The starting design was a 65-residue helical minibinder that rested its first two helices, and the loop between them, against cob(I)yrinic acid a,c-diamide adenosyltransferase.

Target sequence: MEKINLELAKKVIAGAEKEAGNIGVQMVISVMDDGGNLVATHRMDDAWLASVDIARNKAWTAVALKMPTSNLEEATVPNAELWGLNTTNQGKIVVFGGGFPLEKDGKIVGAVGVSGGAVPQDVQVAQAAVDTFNAEK

Starting design: GEEAAEAYRRLEAQLSEVADVLPNSGFSPEAFERFAERNKAWYLRGFPGMEDAFREIVRALVARQ

Backbone model:
């Protein structure tokens, strides 16, 4: 389908939650549509308060810039072309991993963002969300 | 053909949306151009053989501000 609906977003989040459980880390998982509108967010019990905002913003960043948020890391170090990007757009831009666009038929239809652990753990759980989306789309 | 024209329009639309975020964030057109080149492989992942189209679109987006 051309647009992520709630039913699909819930499946994507469930796939992420399964992987979070496998690695033993409580996460917040957020899914946005292609317009950057929040579709669903789950906070696993006791996931950090800051992760609510960060997971949502990782999803927003991924749809806004049409790329994994980890791709922003090199461009946003001192002396790189987008140094300071994370201070713009009212602080919504997250420049480290854990956000991924969701794609169907070469088109970005939304994004997922995950926060709650170390960045590699966030990426691992977010990749599981992407894998679930790819299986279900 | 029509398939190539549609691919061009899709690539252009994606890059245009990205370009709109960066000027609104206060970065120069040159910063956008450098960022686009850094991430060219990512943006072209679904657009085989469109390296020339990518360059022309980025150049046009840089020029429009």
């Amino acid at each position: 389908m051309e647009k992520i609906n709630l039913e699909l977003a819930k499946k994507v989040i469930a796939g992420a939650e399964k992987e979070a459980g496998n690695i033993g880390v409580q996460m917040v998982i957020s899914v946005m549509d292609d317009g950057g509108n929040l579709v669903a967010t789950h906070r696993m019990d006791d996931a950090w308060l800051a992760s609510v905002d960060i997971a949502r913003n990782k999803a927003w960043t991924a749809v806004a810039l049409k790329m994994p948020t980890s791709n922003l890391e090199e461009a946003t170090v001192p002396n790189a072309e987008l140094w300071g990007l994370n201070t713009t757009n009212q602080g919504k831009i997250v420049v480290f991993g854990g956000g991924f666009p969701l794609e169907k038929d070469g088109k970005i239809v939304g994004a997922v963002g995950v926060s709650g652990g170390a960045v590699p753990q966030d990426v691992q759980v977010a990749q599981a969300a992407v894998d679930t989306f790819n299986a279900e789309k | 053909g029509e398939e190539a024209a549609e691919a061009y329009r899709r690539l252009e639309a994606q890059l245009s949306e990205v370009a709109d975020v960066l000027p609104n964030s206060g970065f120069s057109p040159e910063a956008f151009e450098r960022f686009a080149e850094r991430n060219k492989a990512w943006y072209l992942r679904g657009f085989p053989g469109m390296e020339d189209a990518f360059r022309e679109i980025v150049r046009a987006l840089v020029a429009r501000q």

Both helices converged on target residues L65, K66 and M67. The connecting loop covered the target's L82, W83 and L85, while arginines on helix 2 paired with its E74, E81 and E103. All structures and effects described here were predicted by computation, and no binding was measured. Below, residues numbered 64 and above belong to the target and the rest to the binder; the parent is the best design at each point.

## Variant 1: W42→L

W42→L replaced a helix 2 tryptophan that lay against target M67 and P68 and hydrogen-bonded to the K66 backbone. With this substitution, the binder was predicted to underperform the parent. No reliable binding geometry emerged. Leucine lacks both the broad ring and its NH donor, and either loss may have mattered.

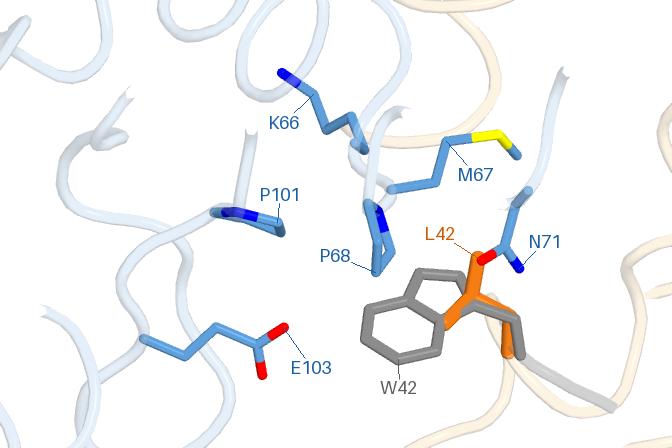
W42→L, with the old side chain in gray, the new one in orange and target residues, including K66, M67 and P68, in blue. Dashes in these pictures mark polar contacts in a single prediction; the discussion ignores those that don't recur across predictions.

## Variant 2: N39→I

N39→I altered a helix 2 residue in contact with target M67. The variant lost much of its predicted affinity and could not be placed with confidence. A nonpolar, β-branched side chain may fit poorly here, although the original contact alone did not explain so large an effect.

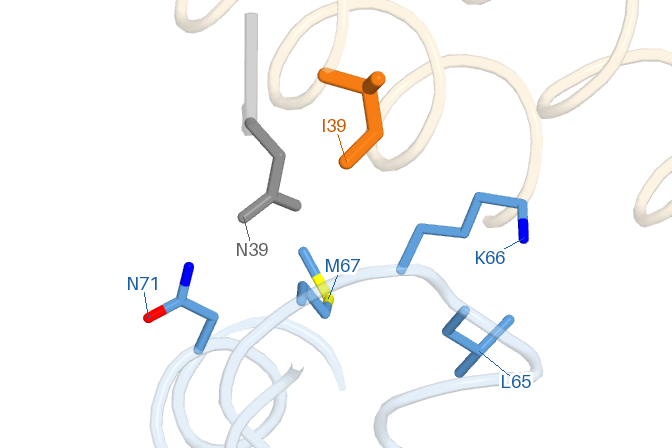
N39→I, overlaid on the parent's pose, near target L65, K66, M67 and N71.

## Variant 3: V18→Y/F27→W

V18→Y/F27→W enlarged a helix 1 valine touching target L65 and K66 and a loop phenylalanine touching L82, W83 and L85. Modelled binding worsened sharply, leaving the binder's position uncertain. Either larger ring could have crowded its site.

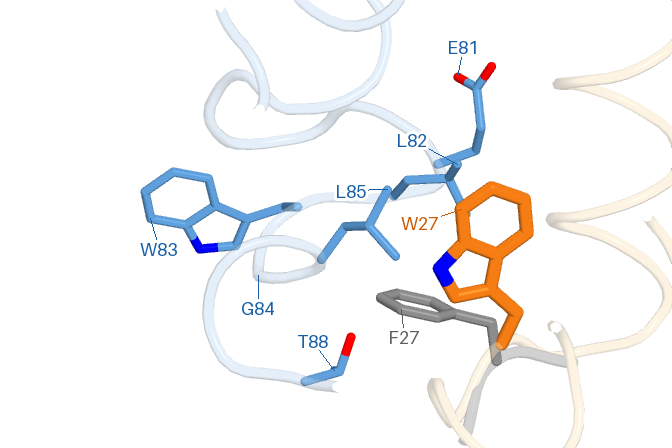
F27→W, overlaid on the parent's pose, near target L82, W83 and L85.

## Variant 4: P23→R/F27→Y

P23→R/F27→Y changed a helix 1 proline with no stable target contact and added a hydroxyl to the ring beside target L82, W83 and L85. The variant was predicted to bind far better and became the parent. Y27 hydrogen-bonded to the backbone of all three residues while still resting on L82 and L85. R23 found no steady partner, and binder Q14 slipped from K66. The hydroxyl probably anchored the ring to exposed backbone, though a contribution from R23 could not be excluded.

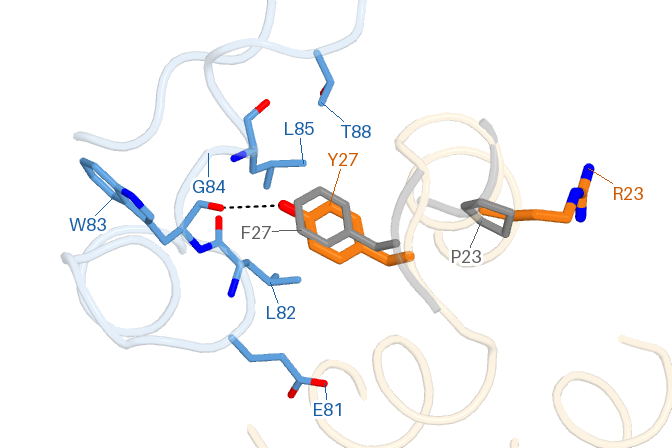
P23→R/F27→Y, with target L82, W83, G84 and L85.

## Variant 5: A31→H/R34→N

A31→H/R34→N changed two helix 2 residues facing target E81, which A31 touched and R34 held in a salt bridge. Introducing the pair decreased predicted affinity. Both new side chains reached E81, but the salt bridge was gone, suggesting that simple contact did not replace charge pairing.

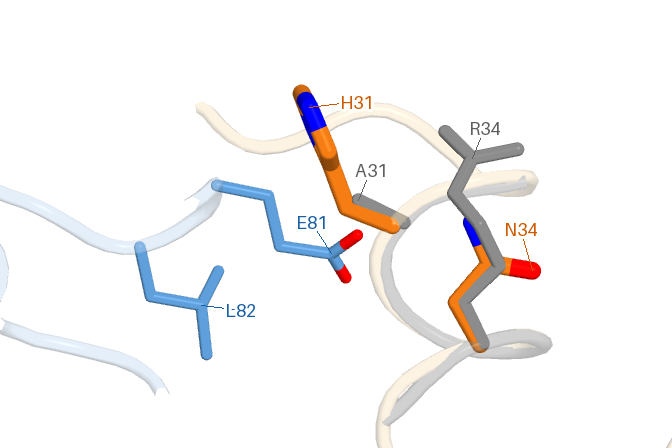
A31→H/R34→N beside target E81 and L82.

## Variant 6: E17→F/Y27→W

E17→F/Y27→W replaced the helix 1 glutamate paired with target K66 and the tyrosine bonded to the L82, W83 and L85 backbone. The computed effect was strongly unfavorable, and no dependable complex resulted. Phenylalanine cannot form a salt bridge, and tryptophan probably could not reproduce the hydroxyl's bonds; their shares of the loss were unresolved.

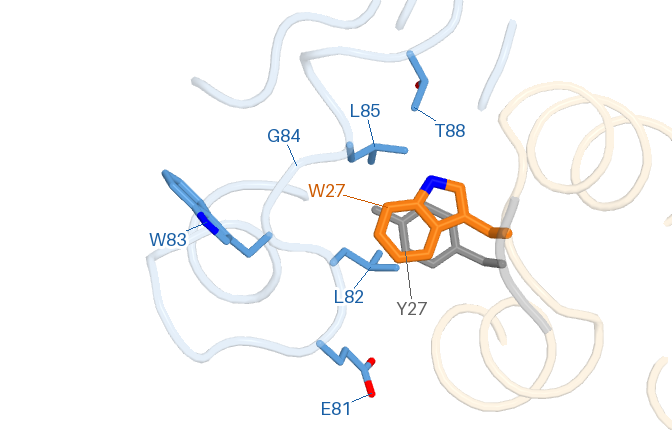
Y27→W near target L82, W83 and L85.

## Variant 7: R45→E

R45→E reversed the charge of a helix 2 residue that formed a salt bridge with target E103. Carrying this substitution, the binder was expected to track the parent closely, and the parent was retained. E45 made no lasting contact, so the bridge appeared dispensable, perhaps because water competed for both charges.

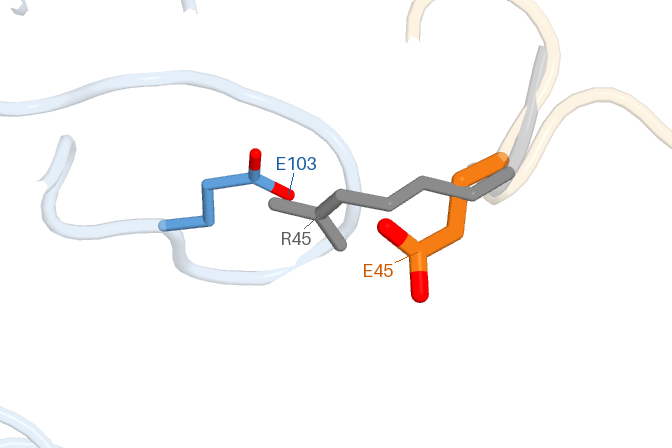
R45→E beside target E103.

## Variant 8: Q14→Y

Q14→Y replaced a helix 1 glutamine that only grazed target K66, G106 and I108. The variant gained predicted affinity and became the parent. Y14 lay against K66 and I108 and hydrogen-bonded to the I108 backbone. Its ring apparently spanned the gap to this target strand, supplying nonpolar contact while delivering a hydroxyl to the main chain.

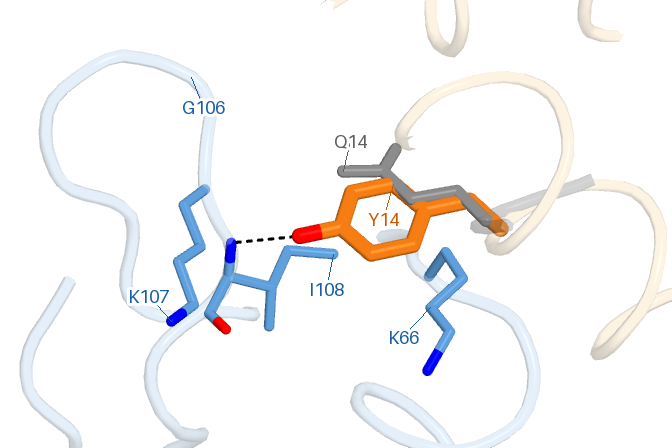
Q14→Y among target K66, G106, K107 and I108.

## Variant 9: A31→E/F35→N

A31→E/F35→N changed two helix 2 residues: A31 skimmed target E81 and L82, whereas F35 nestled among M67, L72, A75, E81 and L82. Predicted binding deteriorated greatly, with no well-defined arrangement. Asparagine probably left the largely hydrophobic patch unfilled, and E31 may also have repelled E81.

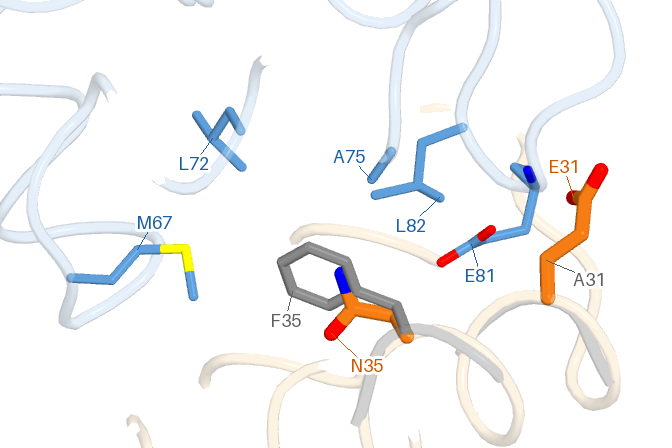
A31→E/F35→N, overlaid on the parent's pose, with target M67, L72, A75, E81 and L82.

## Variant 10: R45→N/F47→V

R45→N/F47→V replaced the arginine paired with target E103 and a loop phenylalanine that brushed G106. The variant was modelled to bind about as well as the parent and was not carried forward. N45 hydrogen-bonded to E103, V47 had no stable contact, and binder R10 engaged G106. Both substituted positions seemed peripheral.

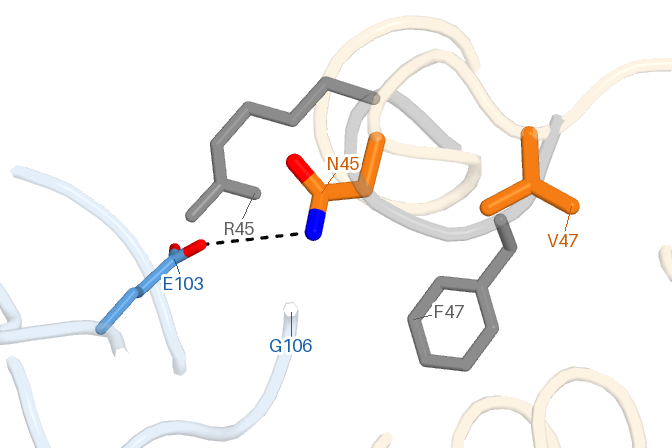
R45→N/F47→V near target E103 and G106.

## Variant 11: Y27→F/A41→P

Y27→F/A41→P removed the hydroxyl bonded to the target's L82, W83 and L85 backbone and changed a helix 2 alanine with no steady contact. Introducing both lowered computed affinity. F27 touched all three residues without hydrogen bonds, and P41 stayed off the target. This supported a role for the hydroxyl, although proline could also have strained the helix.

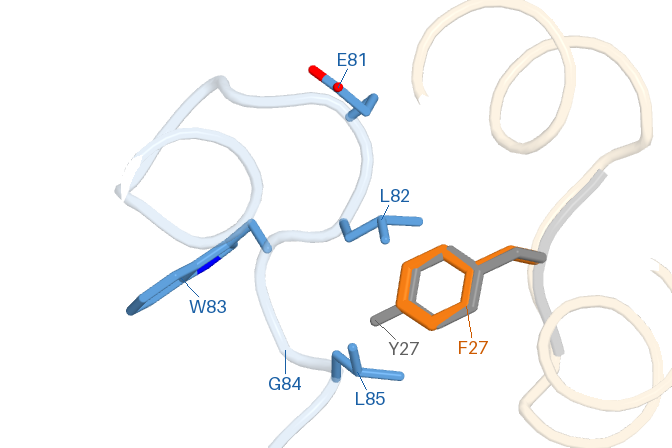
Y27→F beside target L82, W83 and L85.

## Variant 12: G46→N

G46→N added a side chain at a loop position lacking consistent target contact. It had essentially no predicted effect, and the parent was kept. N46 hydrogen-bonded to target E103 and touched G106, and binder S25 bonded to T88. These gains may have been offset elsewhere: binder F35 lost A75 and E81, R38 lost its packing against E74, and R10 approached the like-charged K107.

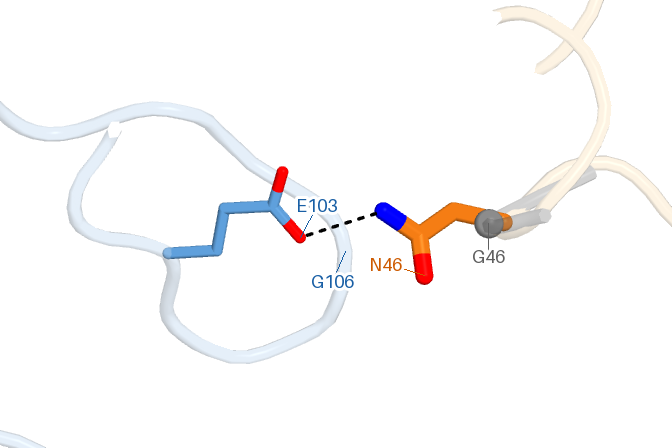
G46→N near target E103 and G106.

## Variant 13: A31→L/Y43→F

A31→L/Y43→F enlarged the alanine bordering target E81 and L82 and replaced a helix 2 tyrosine that bonded to the L65 backbone and touched K66 and M67. With both included, the binder was predicted to fall far short of the parent. L31 met E81, but F43 retained only M67. Binder Y14 left I108 and bonded to the K66 backbone, while R10 and N39 gained hydrogen bonds to G106 and N71, respectively. Losing the Y43 hydroxyl plausibly shifted the interface, though L31 may have contributed.

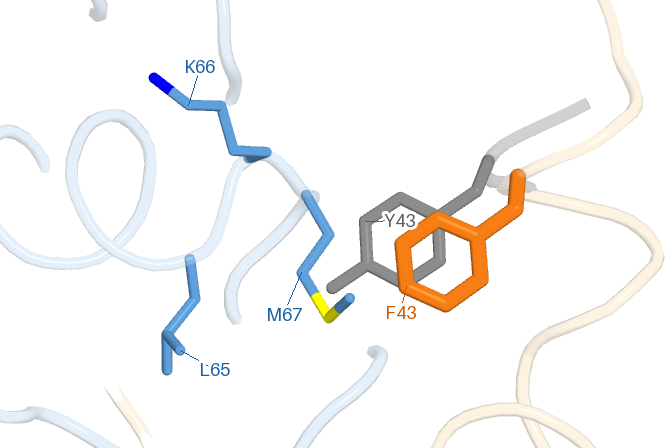
Y43→F beside target L65, K66 and M67.

## Variant 14: Y14→V/V18→I

Y14→V/V18→I shortened the helix 1 residue spanning target K66 and I108 and lengthened the one on L65 and K66. The variant lost affinity in the prediction. I18 kept the valine's contacts, whereas V14 reached only K66. The missing link to I108 was the likelier cause, and a new bond from binder R10 to the G106 backbone apparently did not compensate.

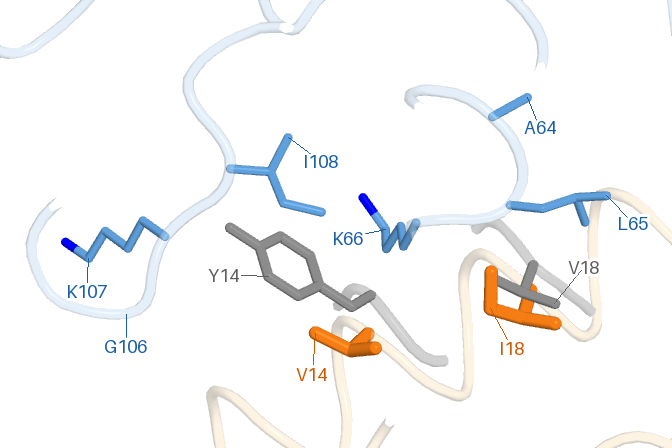
Y14→V/V18→I with target L65, K66 and I108.

## Variant 15: R10→D/N39→I

R10→D/N39→I changed a helix 1 arginine resting on target K107 and the asparagine on M67. Computed binding worsened greatly. D10 had no stable partner, and I39 touched M67 and N71. Binder W42 gained P101, but Y14 lost I108 and V18 lost L65, suggesting that helix 1 had shifted. N39→I had been very costly alone and may have sufficed here, leaving the effect of D10 unknown.

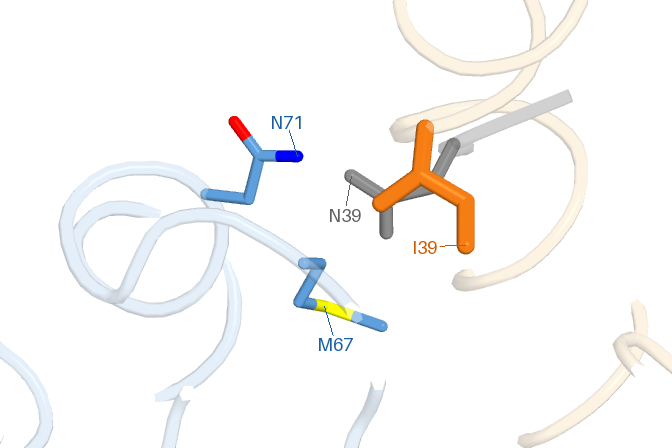
N39→I beside target M67 and N71.

## Variant 16: D52→E

D52→E lengthened an acidic helix 3 residue with no steady target contact. The variant was predicted to bind about equally well and was not adopted. E52 likewise stayed clear of the target, consistent with a conservative change outside the interface.

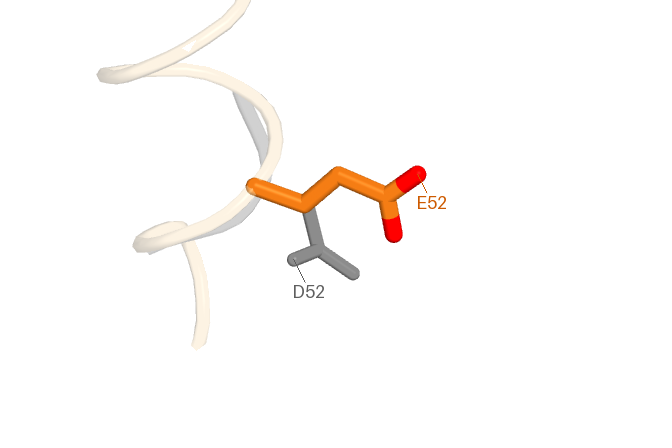
D52→E, with no target residue near enough to be drawn.

## Final design and target preferences

The best design combined Q14→Y/P23→R/F27→Y. Its interface was modelled with confidence, and it was predicted to bind far better than the starting design.

Final design: GEEAAEAYRRLEAYLSEVADVLRNSGYSPEAFERFAERNKAWYLRGFPGMEDAFREIVRALVARQ

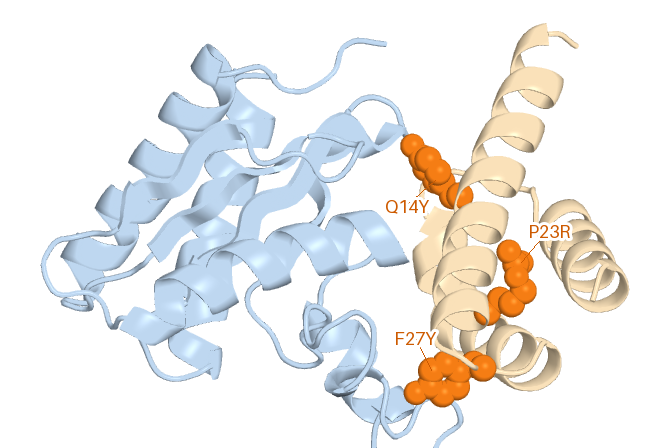
The final complex, with the target in pale blue, the binder in pale orange and side chains that differ from the start as orange spheres.

The predictions favored aromatic side chains that both covered target surface and hydrogen-bonded to its backbone: binder Y14 at I108, Y27 at L82, W83 and L85, W42 at K66, and Y43 at L65. Single substitutions supported Y14 and W42, whereas the evidence for Y27 and Y43 came from pairs. Asparagine was strongly preferred to isoleucine at position 39. Paired changes also suggested keeping hydrophobic F35 on the patch around target M67 and L72, a compact nonpolar residue at 18, acidic E17 opposite K66 and basic R34 near E81.

The changes tried at binder positions 45, 46, 47 and 52 made little predicted difference. The predictions disfavored designs that shrank the interface aromatics, removed the hydroxyls of Y27 or Y43, or carried tryptophan at 27 or isoleucine at 39.